The target is a MoaD/ThiS family protein from an Anaerolineae bacterium.

Target sequence: MAETDSITIRVRLGAGLVPKAGNPRLTVTLDADATVADLVSYLREQEPTLAHKLTVAIPMVAGQHAALSQLLQSGQEVALLMPVAGG

Starting nanobody, numbered sequentially: QVQLQESGGGLVQPGGSLRLSCAASGLTGSIPSMSWYRQAPGKERELVATTFRSRSSTQYADSVKGRFTISRDNAKNTVSLQMNSLKPEDTAVYYCNLLVLEDDELEDYWGQGTQVTVSS

Backbone model:
Amino acid sequence: MAETDSITIRVRLGAGLVPKAGNPRLTVTLDADATVADLVSYLREQEPTLAHKLTVAIPMVAGQHAALSQLLQSGQEVALLMPVAGG
Amino acid sequence: QVQLQESGGGLVQPGGSLRLSCAASGLTGSIPSMSWYRQAPGKERELVATTFRSRSSTQYADSVKGRFTISRDNAKNTVSLQMNSLKPEDTAVYYCNLLVLEDDELEDYWGQGTQVTVSS
């Protein structure tokens, strides 16, 4: 069995998190030990104007809220959604 | 209590070099990214370089590529910026920034800033 050094994550950006001329769907390559937090840290660097929103976004995996410490697996889709107002 | 200690700034002639360092203490969580920002008088703070915990590549502002090198030491929770071939336009206050994951929340921590002045 070949050991992989990286994983590929499909990202779906919710309303309010899509860059002006950007794509709501993108693919990100991270190290095999990456967590949801690592994904967020990378994404906010790619679009500094959205960094604050990305830092507070709600990550969803398979329809469920994912912890920031949760390990990612290659091929997973992570949706990032803006928090519900009221907090 | 997370605390950041920055060092390494100063006055240097054009073409010279400086090495900035930022060490963190009091951390209880992981650090997904470590970055250097700078702010020149009358300008907005801008990103200079970032290194990631779980990605081998680093990222640089176009204006510093090939001249600056960011590195991190995970054992010491330290990020450094080697600045070579310095130009007057690099004159700014440089800030380290750590994105820290604690209690399933992300939070930014900022250094106090260190002045870098490039002048003949």

Every structure and binding outcome here comes from prediction, not measurement.

## Trial 1

What do Pro32Trp, Arg53Asn, Asn97Asp and Leu101Asp do to the starting design?

Result: It ranks far lower, with no reliable placement on the target. Likely causes include losing Arg53's salt bridges to target Asp33 and Asp38, and putting a charge where Leu101 packed against target Ala37 and Leu68.

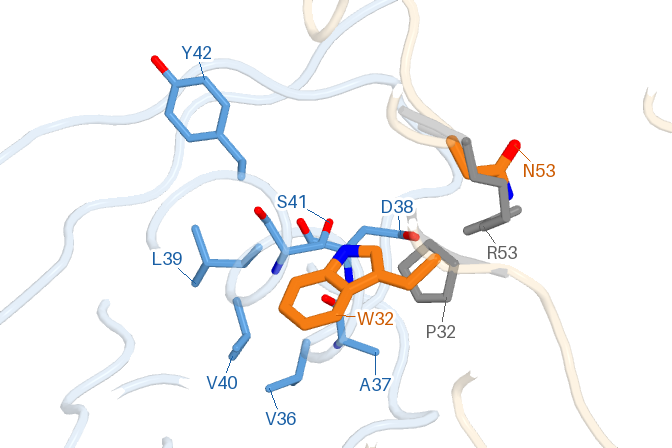
Pro32Trp and Arg53Asn overlaid on the earlier pose near target Ala37 and Asp38, with old side chains gray, new ones orange and target residues blue. Here and below, any dashes link polar atoms that lie close in one sampled model; the text counts only contacts that most of the models share.

## Trial 2

How do Thr50Met and Ser54Pro fare in CDR2?

Result: The pair ranks far below the start, and its binding position is uncertain. Thr50 hydrogen-bonded to target Glu45, while Ser54 paired backbone to backbone with target Asp31. Proline has no backbone NH and may disrupt that pairing.

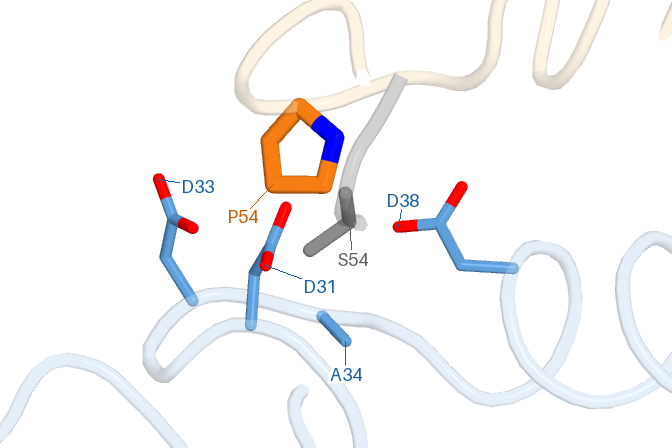
Ser54Pro beside target Asp31, Asp33, Ala34 and Asp38.

## Trial 3

What about Phe52Tyr, Arg55Phe, Asp104Ile and Glu105Ile?

Result: This variant ranks much lower than the start. Phe55 lies against target Thr29, Leu30 and Tyr42, but Tyr52 loses contact with target Ser41. Ile104 also gives up hydrogen bonds to the backbone of target Leu68 and Ser69. Either loss could contribute.

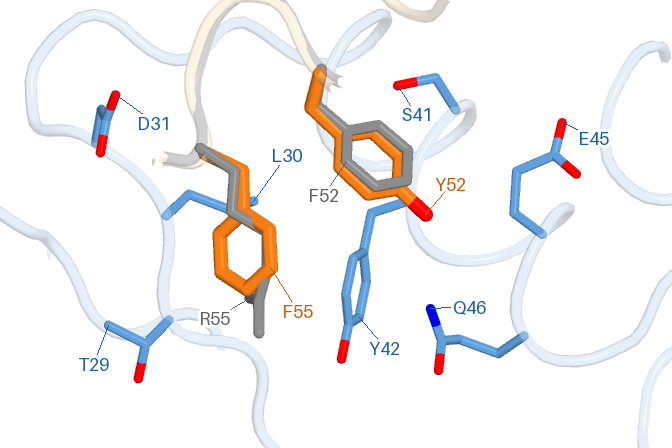
Arg55Phe and Phe52Tyr with target Thr29, Leu30, Tyr42 and Glu45.

## Trial 4

Where do Phe52Trp and Ser54Ala leave the design?

Result: It ranks higher, and both substitutions carry forward. Trp52 keeps the packing against target Ser41, Tyr42 and Glu45, and its ring NH allows a new hydrogen bond to that serine's backbone. Ala54 sheds two hydrogen bonds but preserves the backbone pairing with target Asp31. Framework Tyr37 also gains a hydrogen bond to target Glu45.

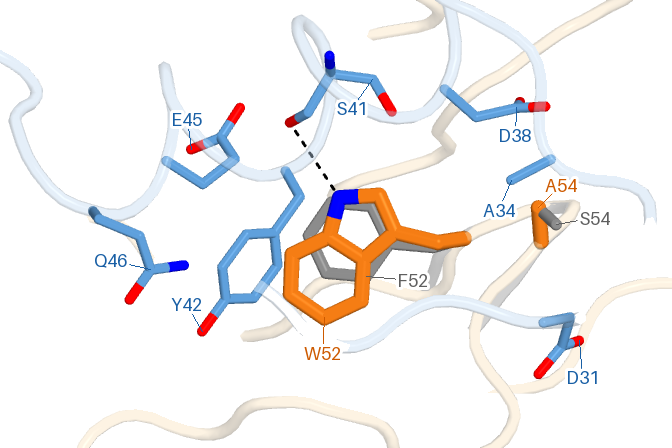
Ser54Ala and Phe52Trp with target Asp31, Ser41, Tyr42 and Glu45.

## Trial 5

What follows from Thr50Ile, Ala54Val, Asn97Arg and Glu105Arg?

Result: The variant ranks lower than the best design so far. Val54 keeps alanine's contacts. Arg97 forms a salt bridge with target Glu45, but replaces a hydrogen bond to target Arg44 with a nearby like charge, so repulsion may outweigh the gain.

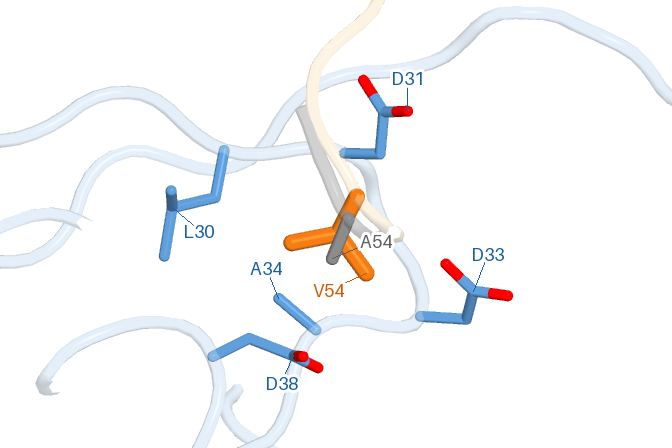
Ala54Val among target Asp31, Ala34 and Asp38.

## Trial 6

How does CDR3 respond to Leu101Lys and Leu106Tyr?

Result: The design ranks far lower and cannot be placed with confidence. The two leucines covered target Ala37, Val40 and Leu68, a nonpolar patch that probably suits them better than charged or bulkier polar groups.

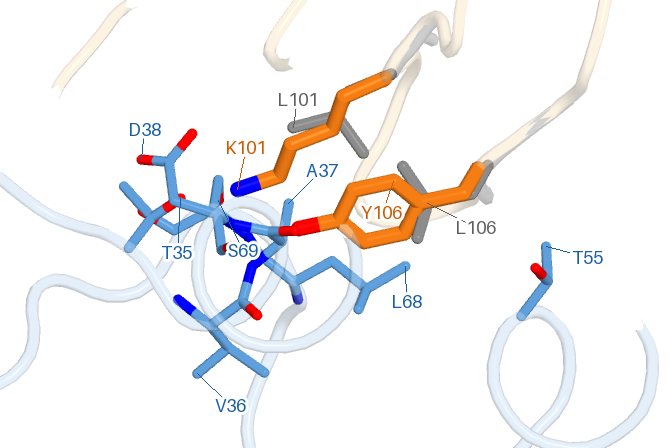
Leu106Tyr and Leu101Lys overlaid on the earlier pose near target Ala37 and Leu68.

## Trial 7

What happens with Arg53Tyr, Arg55Glu, Ser56Asn and Asn97Gly?

Result: Together they rank far lower, leaving the docking uncertain. CDR2 loses two positive charges and gains a negative one near target Asp31, Asp33 and Asp38, plausibly a poor match for that acidic surface.

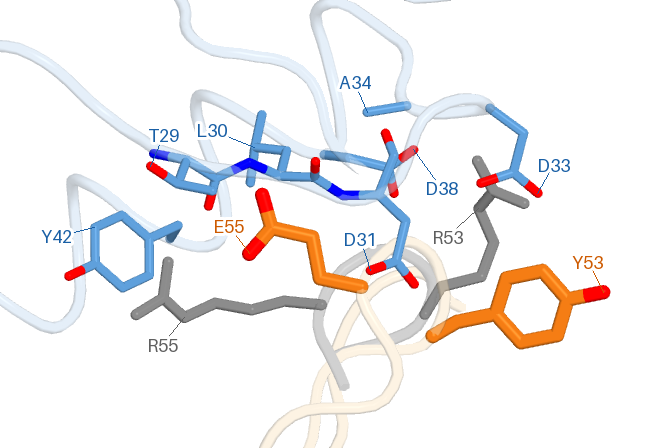
Arg53Tyr and Arg55Glu overlaid on the earlier pose near target Asp31, Asp33 and Asp38.

## Trial 8

How do Pro32Ile, Ser35Arg, Leu101Lys and Asp104Gly compare with the best design so far?

Result: They rank much lower, with no dependable complex to inspect. Lysine again replaces a leucine that packed against target Ala37 and Leu68, though any of the four could be responsible.

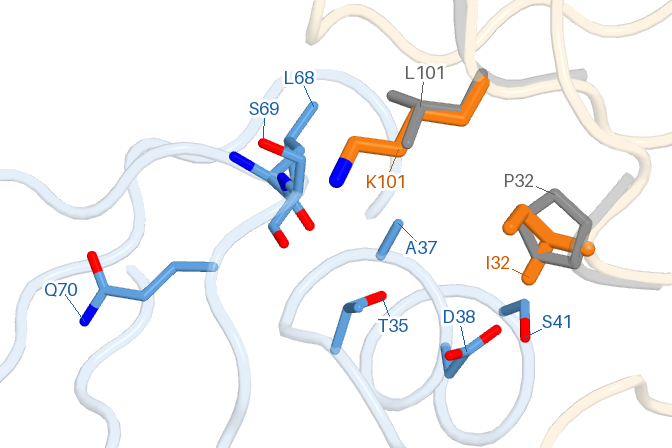
Leu101Lys and Pro32Ile overlaid on the earlier pose near target Ala37, Leu68 and Ser69.

## Trial 9

What comes of Pro32Leu, Arg55Val, Leu99Phe and Glu107Phe?

Result: This set ranks higher, and all four are kept. Phe99 extends its packing from target Ser41 and Arg44 to Val40 and Thr55, while Leu32 reaches target Ser41 as well as Ala37. Val55 loses arginine's hydrogen bonds but stays against target Tyr42, and Phe107 makes no lasting contact. Broader coverage of the target helix may explain the gain.

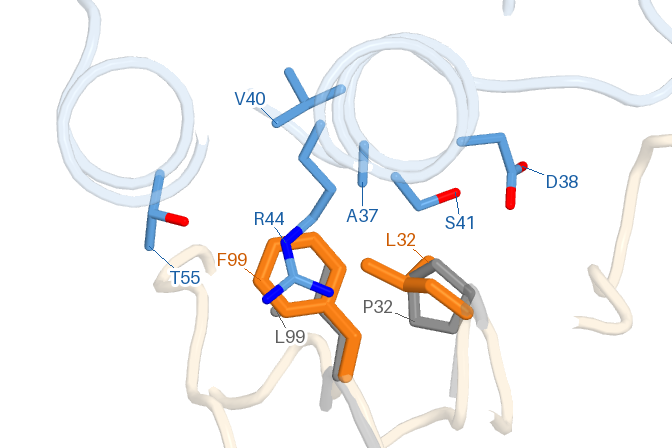
Leu99Phe and Pro32Leu with target Ala37, Val40, Ser41, Arg44 and Thr55.

## Trial 10

Do Thr50His and Asp104Tyr change the ranking?

Result: The design ranks lower. His50, like threonine, only grazes target Glu45. Tyr104 loses the hydrogen bonds to target Leu68 and Ser69. Elsewhere, Gln59's bond to target Gln46 and Leu101's packing against target Ala37 disappear, suggesting a wider disturbance.

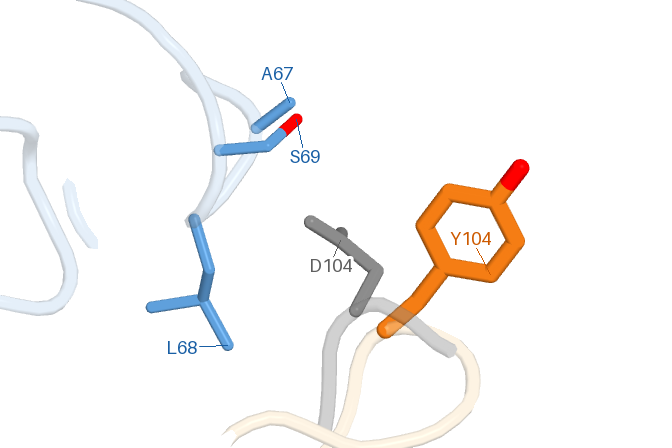
Asp104Tyr beside target Ala67, Leu68 and Ser69.

## Trial 11

What is the effect of Arg53Tyr with Glu105Asp?

Result: The pair ranks far lower, without a trustworthy binding position. Glu105 hardly touched the target and its replacement keeps the charge, so the likelier cause is losing Arg53's salt bridges.

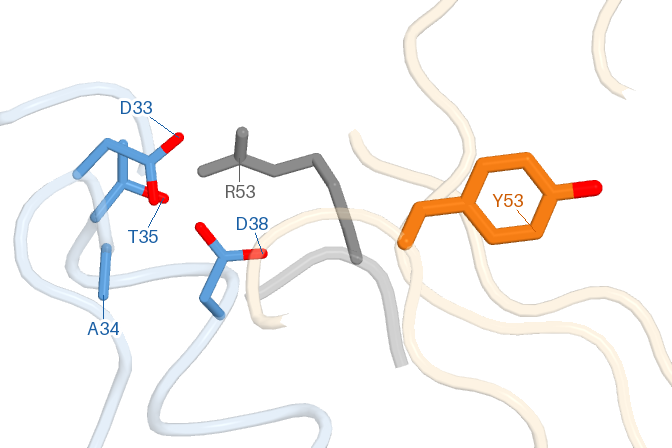
Arg53Tyr overlaid on the earlier pose near target Asp33 and Asp38.

## Trial 12

Where do Arg53Asn, Leu101Thr, Asp104Tyr and Leu106Val land?

Result: They rank far below the best design so far, and no clear docking emerges. Removing the arginine while shortening both leucines probably undermines the charged and nonpolar contacts at once.

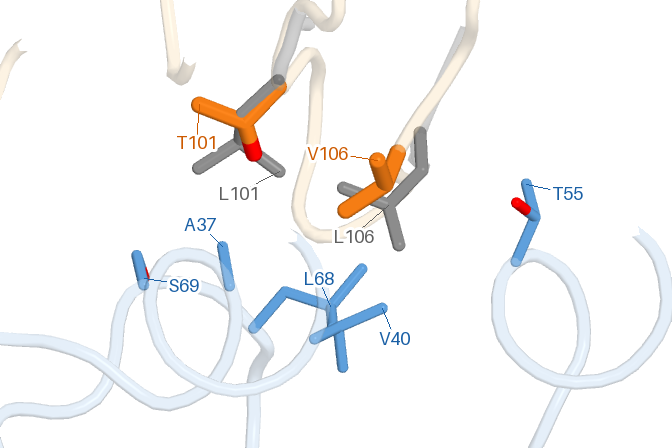
Leu106Val and Leu101Thr overlaid on the earlier pose near target Ala37, Val40 and Leu68.

## Trial 13

How do Leu32Met and Asp104Ala fare?

Result: The variant ranks about the same and is not kept. Met32 still meets target Ala37, trading target Ser41 for Asp38. Ala104 loses the hydrogen bonds to target Leu68 and Ser69, so these appear dispensable unless methionine compensates.

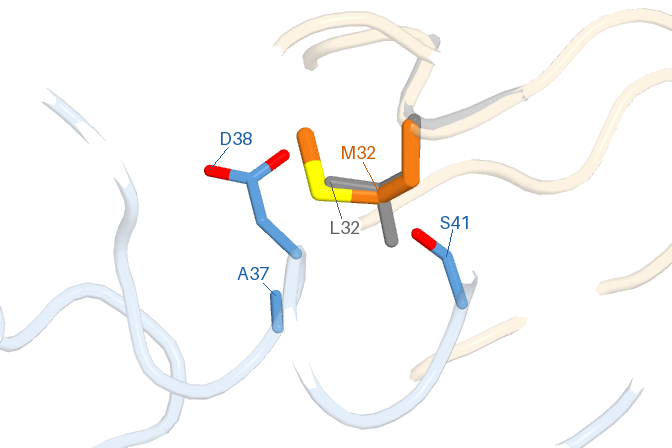
Leu32Met with target Ala37, Asp38 and Ser41.

## Trial 14

What do Leu32Ser and Asp108Trp bring?

Result: The design ranks much lower. Ser32 exchanges packing for hydrogen bonds to target Asp38 and Ser41. Trp108 rests against target Arg44 and Ala51, replacing a salt bridge to that arginine. The new contacts apparently do not repay the lost packing and charge pairing.

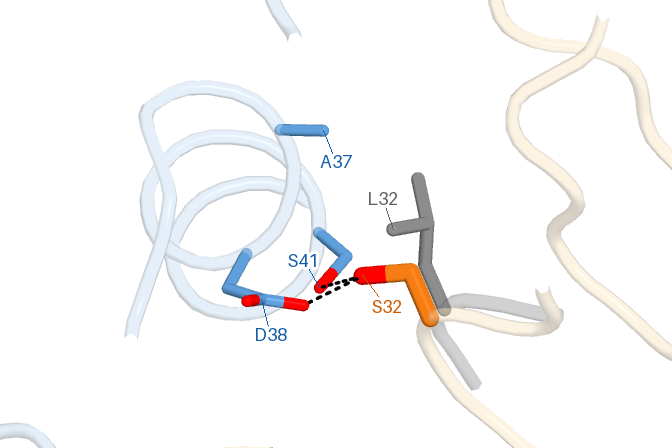
Leu32Ser beside target Ala37, Asp38 and Ser41.

## Trial 15

What if Thr50Arg is paired with Val55Thr?

Result: The combination ranks lower. Thr55 still contacts target Tyr42, and Arg50 gains a salt bridge to target Glu45. However, binder Tyr37, Ser56 and Gln59 lose their hydrogen bonds to the target, perhaps the price of fitting a long arginine.

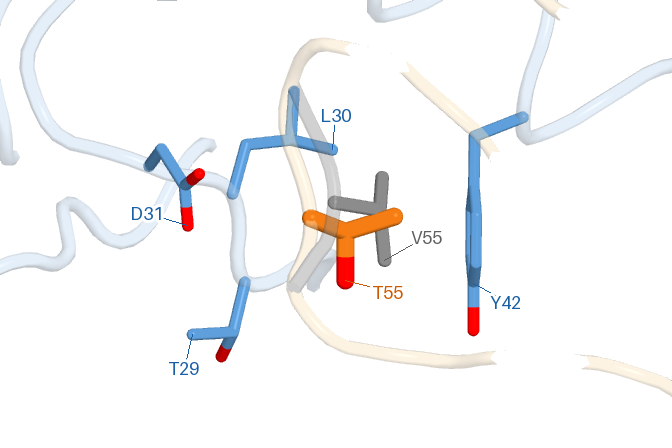
Val55Thr with target Thr29, Leu30, Asp31 and Tyr42.

## Trial 16

How does the design take Leu101Pro and Asp108Ala?

Result: It ranks lower. Pro101 only brushes target Ala37 and no longer covers target Leu68 or Ser69, while Ala108 cannot form the salt bridge with target Arg44. Both losses may matter.

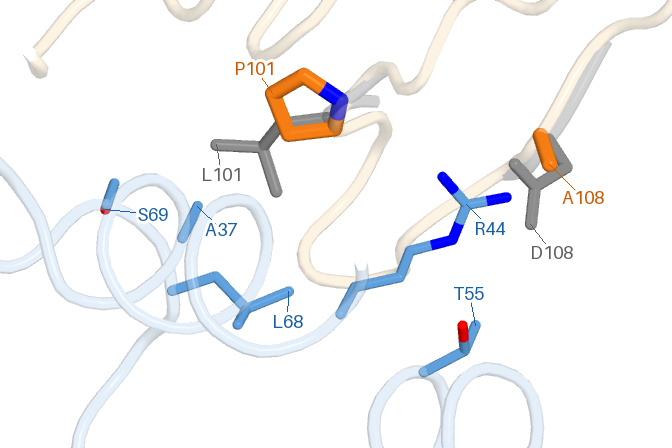
Leu101Pro and Asp108Ala with target Ala37, Arg44 and Leu68.

## Trial 17

What about Thr50Lys, Arg53Lys, Ala54Trp and Asp104Trp?

Result: These rank far lower, with the placement unresolved. Lys53 keeps the positive charge but lacks arginine's broad hydrogen-bonding group, and Trp54 may be too large for alanine's spot against target Ala34 and Asp38.

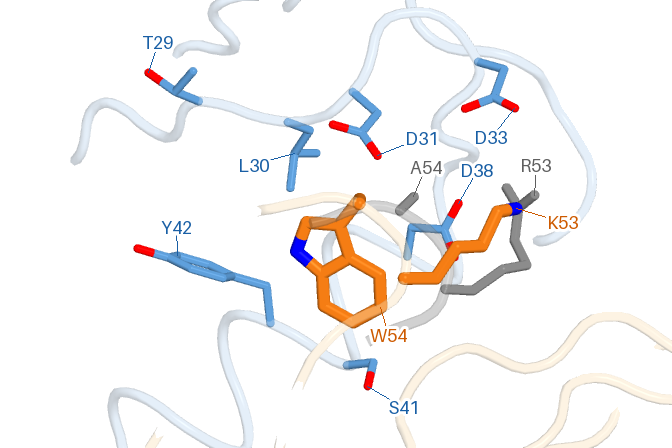
Ala54Trp and Arg53Lys near target Asp31, Asp33 and Asp38.

## Trial 18

What do Gln59Asn and Asn97Gln change?

Result: The variant ranks roughly level with the best design so far, which stays in place. The shorter Asn59 hydrogen-bonds to target Glu45 instead of Gln46, and Gln97 has no consistent contact. This polar region seems to allow alternative pairings.

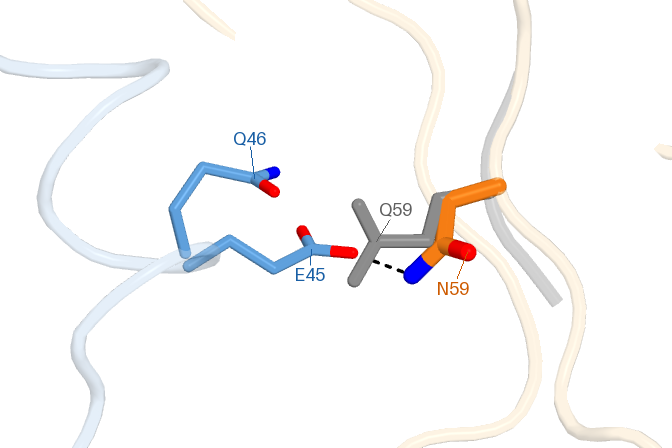
Gln59Asn beside target Glu45 and Gln46.

## Trial 19

How do Val55Ala and Leu106Arg play out?

Result: They rank far lower. Ala55 still touches target Tyr42, and Arg106 gains hydrogen bonds to the backbone of target Leu54, Thr55 and Ala57, while binder Ser56 loses its bond to target Asp31. The contacts alone do not explain so large a drop, though partly burying a charge may be costly.

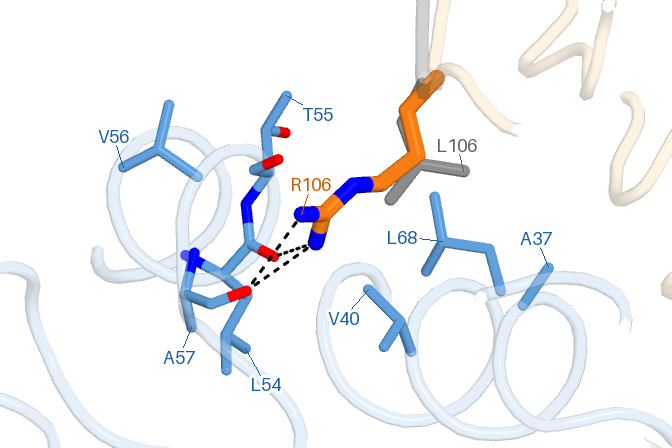
Leu106Arg among target Leu54, Thr55, Ala57 and Leu68.

## What this target wants

The best design overall comes from trial 9 and ranks far higher than the start, with a confidently predicted interface. It carries Pro32Leu, Phe52Trp, Ser54Ala, Arg55Val, Leu99Phe and Glu107Phe.

Final sequence: QVQLQESGGGLVQPGGSLRLSCAASGLTGSILSMSWYRQAPGKERELVATTWRAVSSTQYADSVKGRFTISRDNAKNTVSLQMNSLKPEDTAVYYCNLFVLEDDELFDYWGQGTQVTVSS

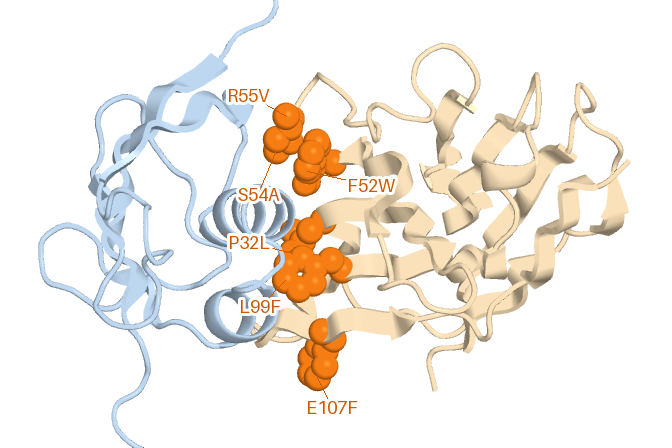
The final complex, with the target pale blue, the binder pale orange and side chains that differ from the start as orange spheres.

Because substitutions always come in groups, each position's role is an inference. In CDR2, the predictions favor Arg53 against target Asp33 and Asp38, a small residue at 54 that pairs with the backbone of target Asp31, and Trp52 across target Ser41, Tyr42 and Glu45. They also favor nonpolar side chains at binder positions 32, 99, 101 and 106, covering target Ala37, Val40 and Leu68, plus an acidic residue at 108 facing target Arg44.

Binder positions 59 and 104 seem more forgiving, tolerating asparagine and alanine respectively, although every variant with a bulky residue at 104 ranks lower. The predictions argue against replacing Arg53, enlarging Thr50, or putting charges at binder positions 101 and 106, even when doing so adds hydrogen bonds.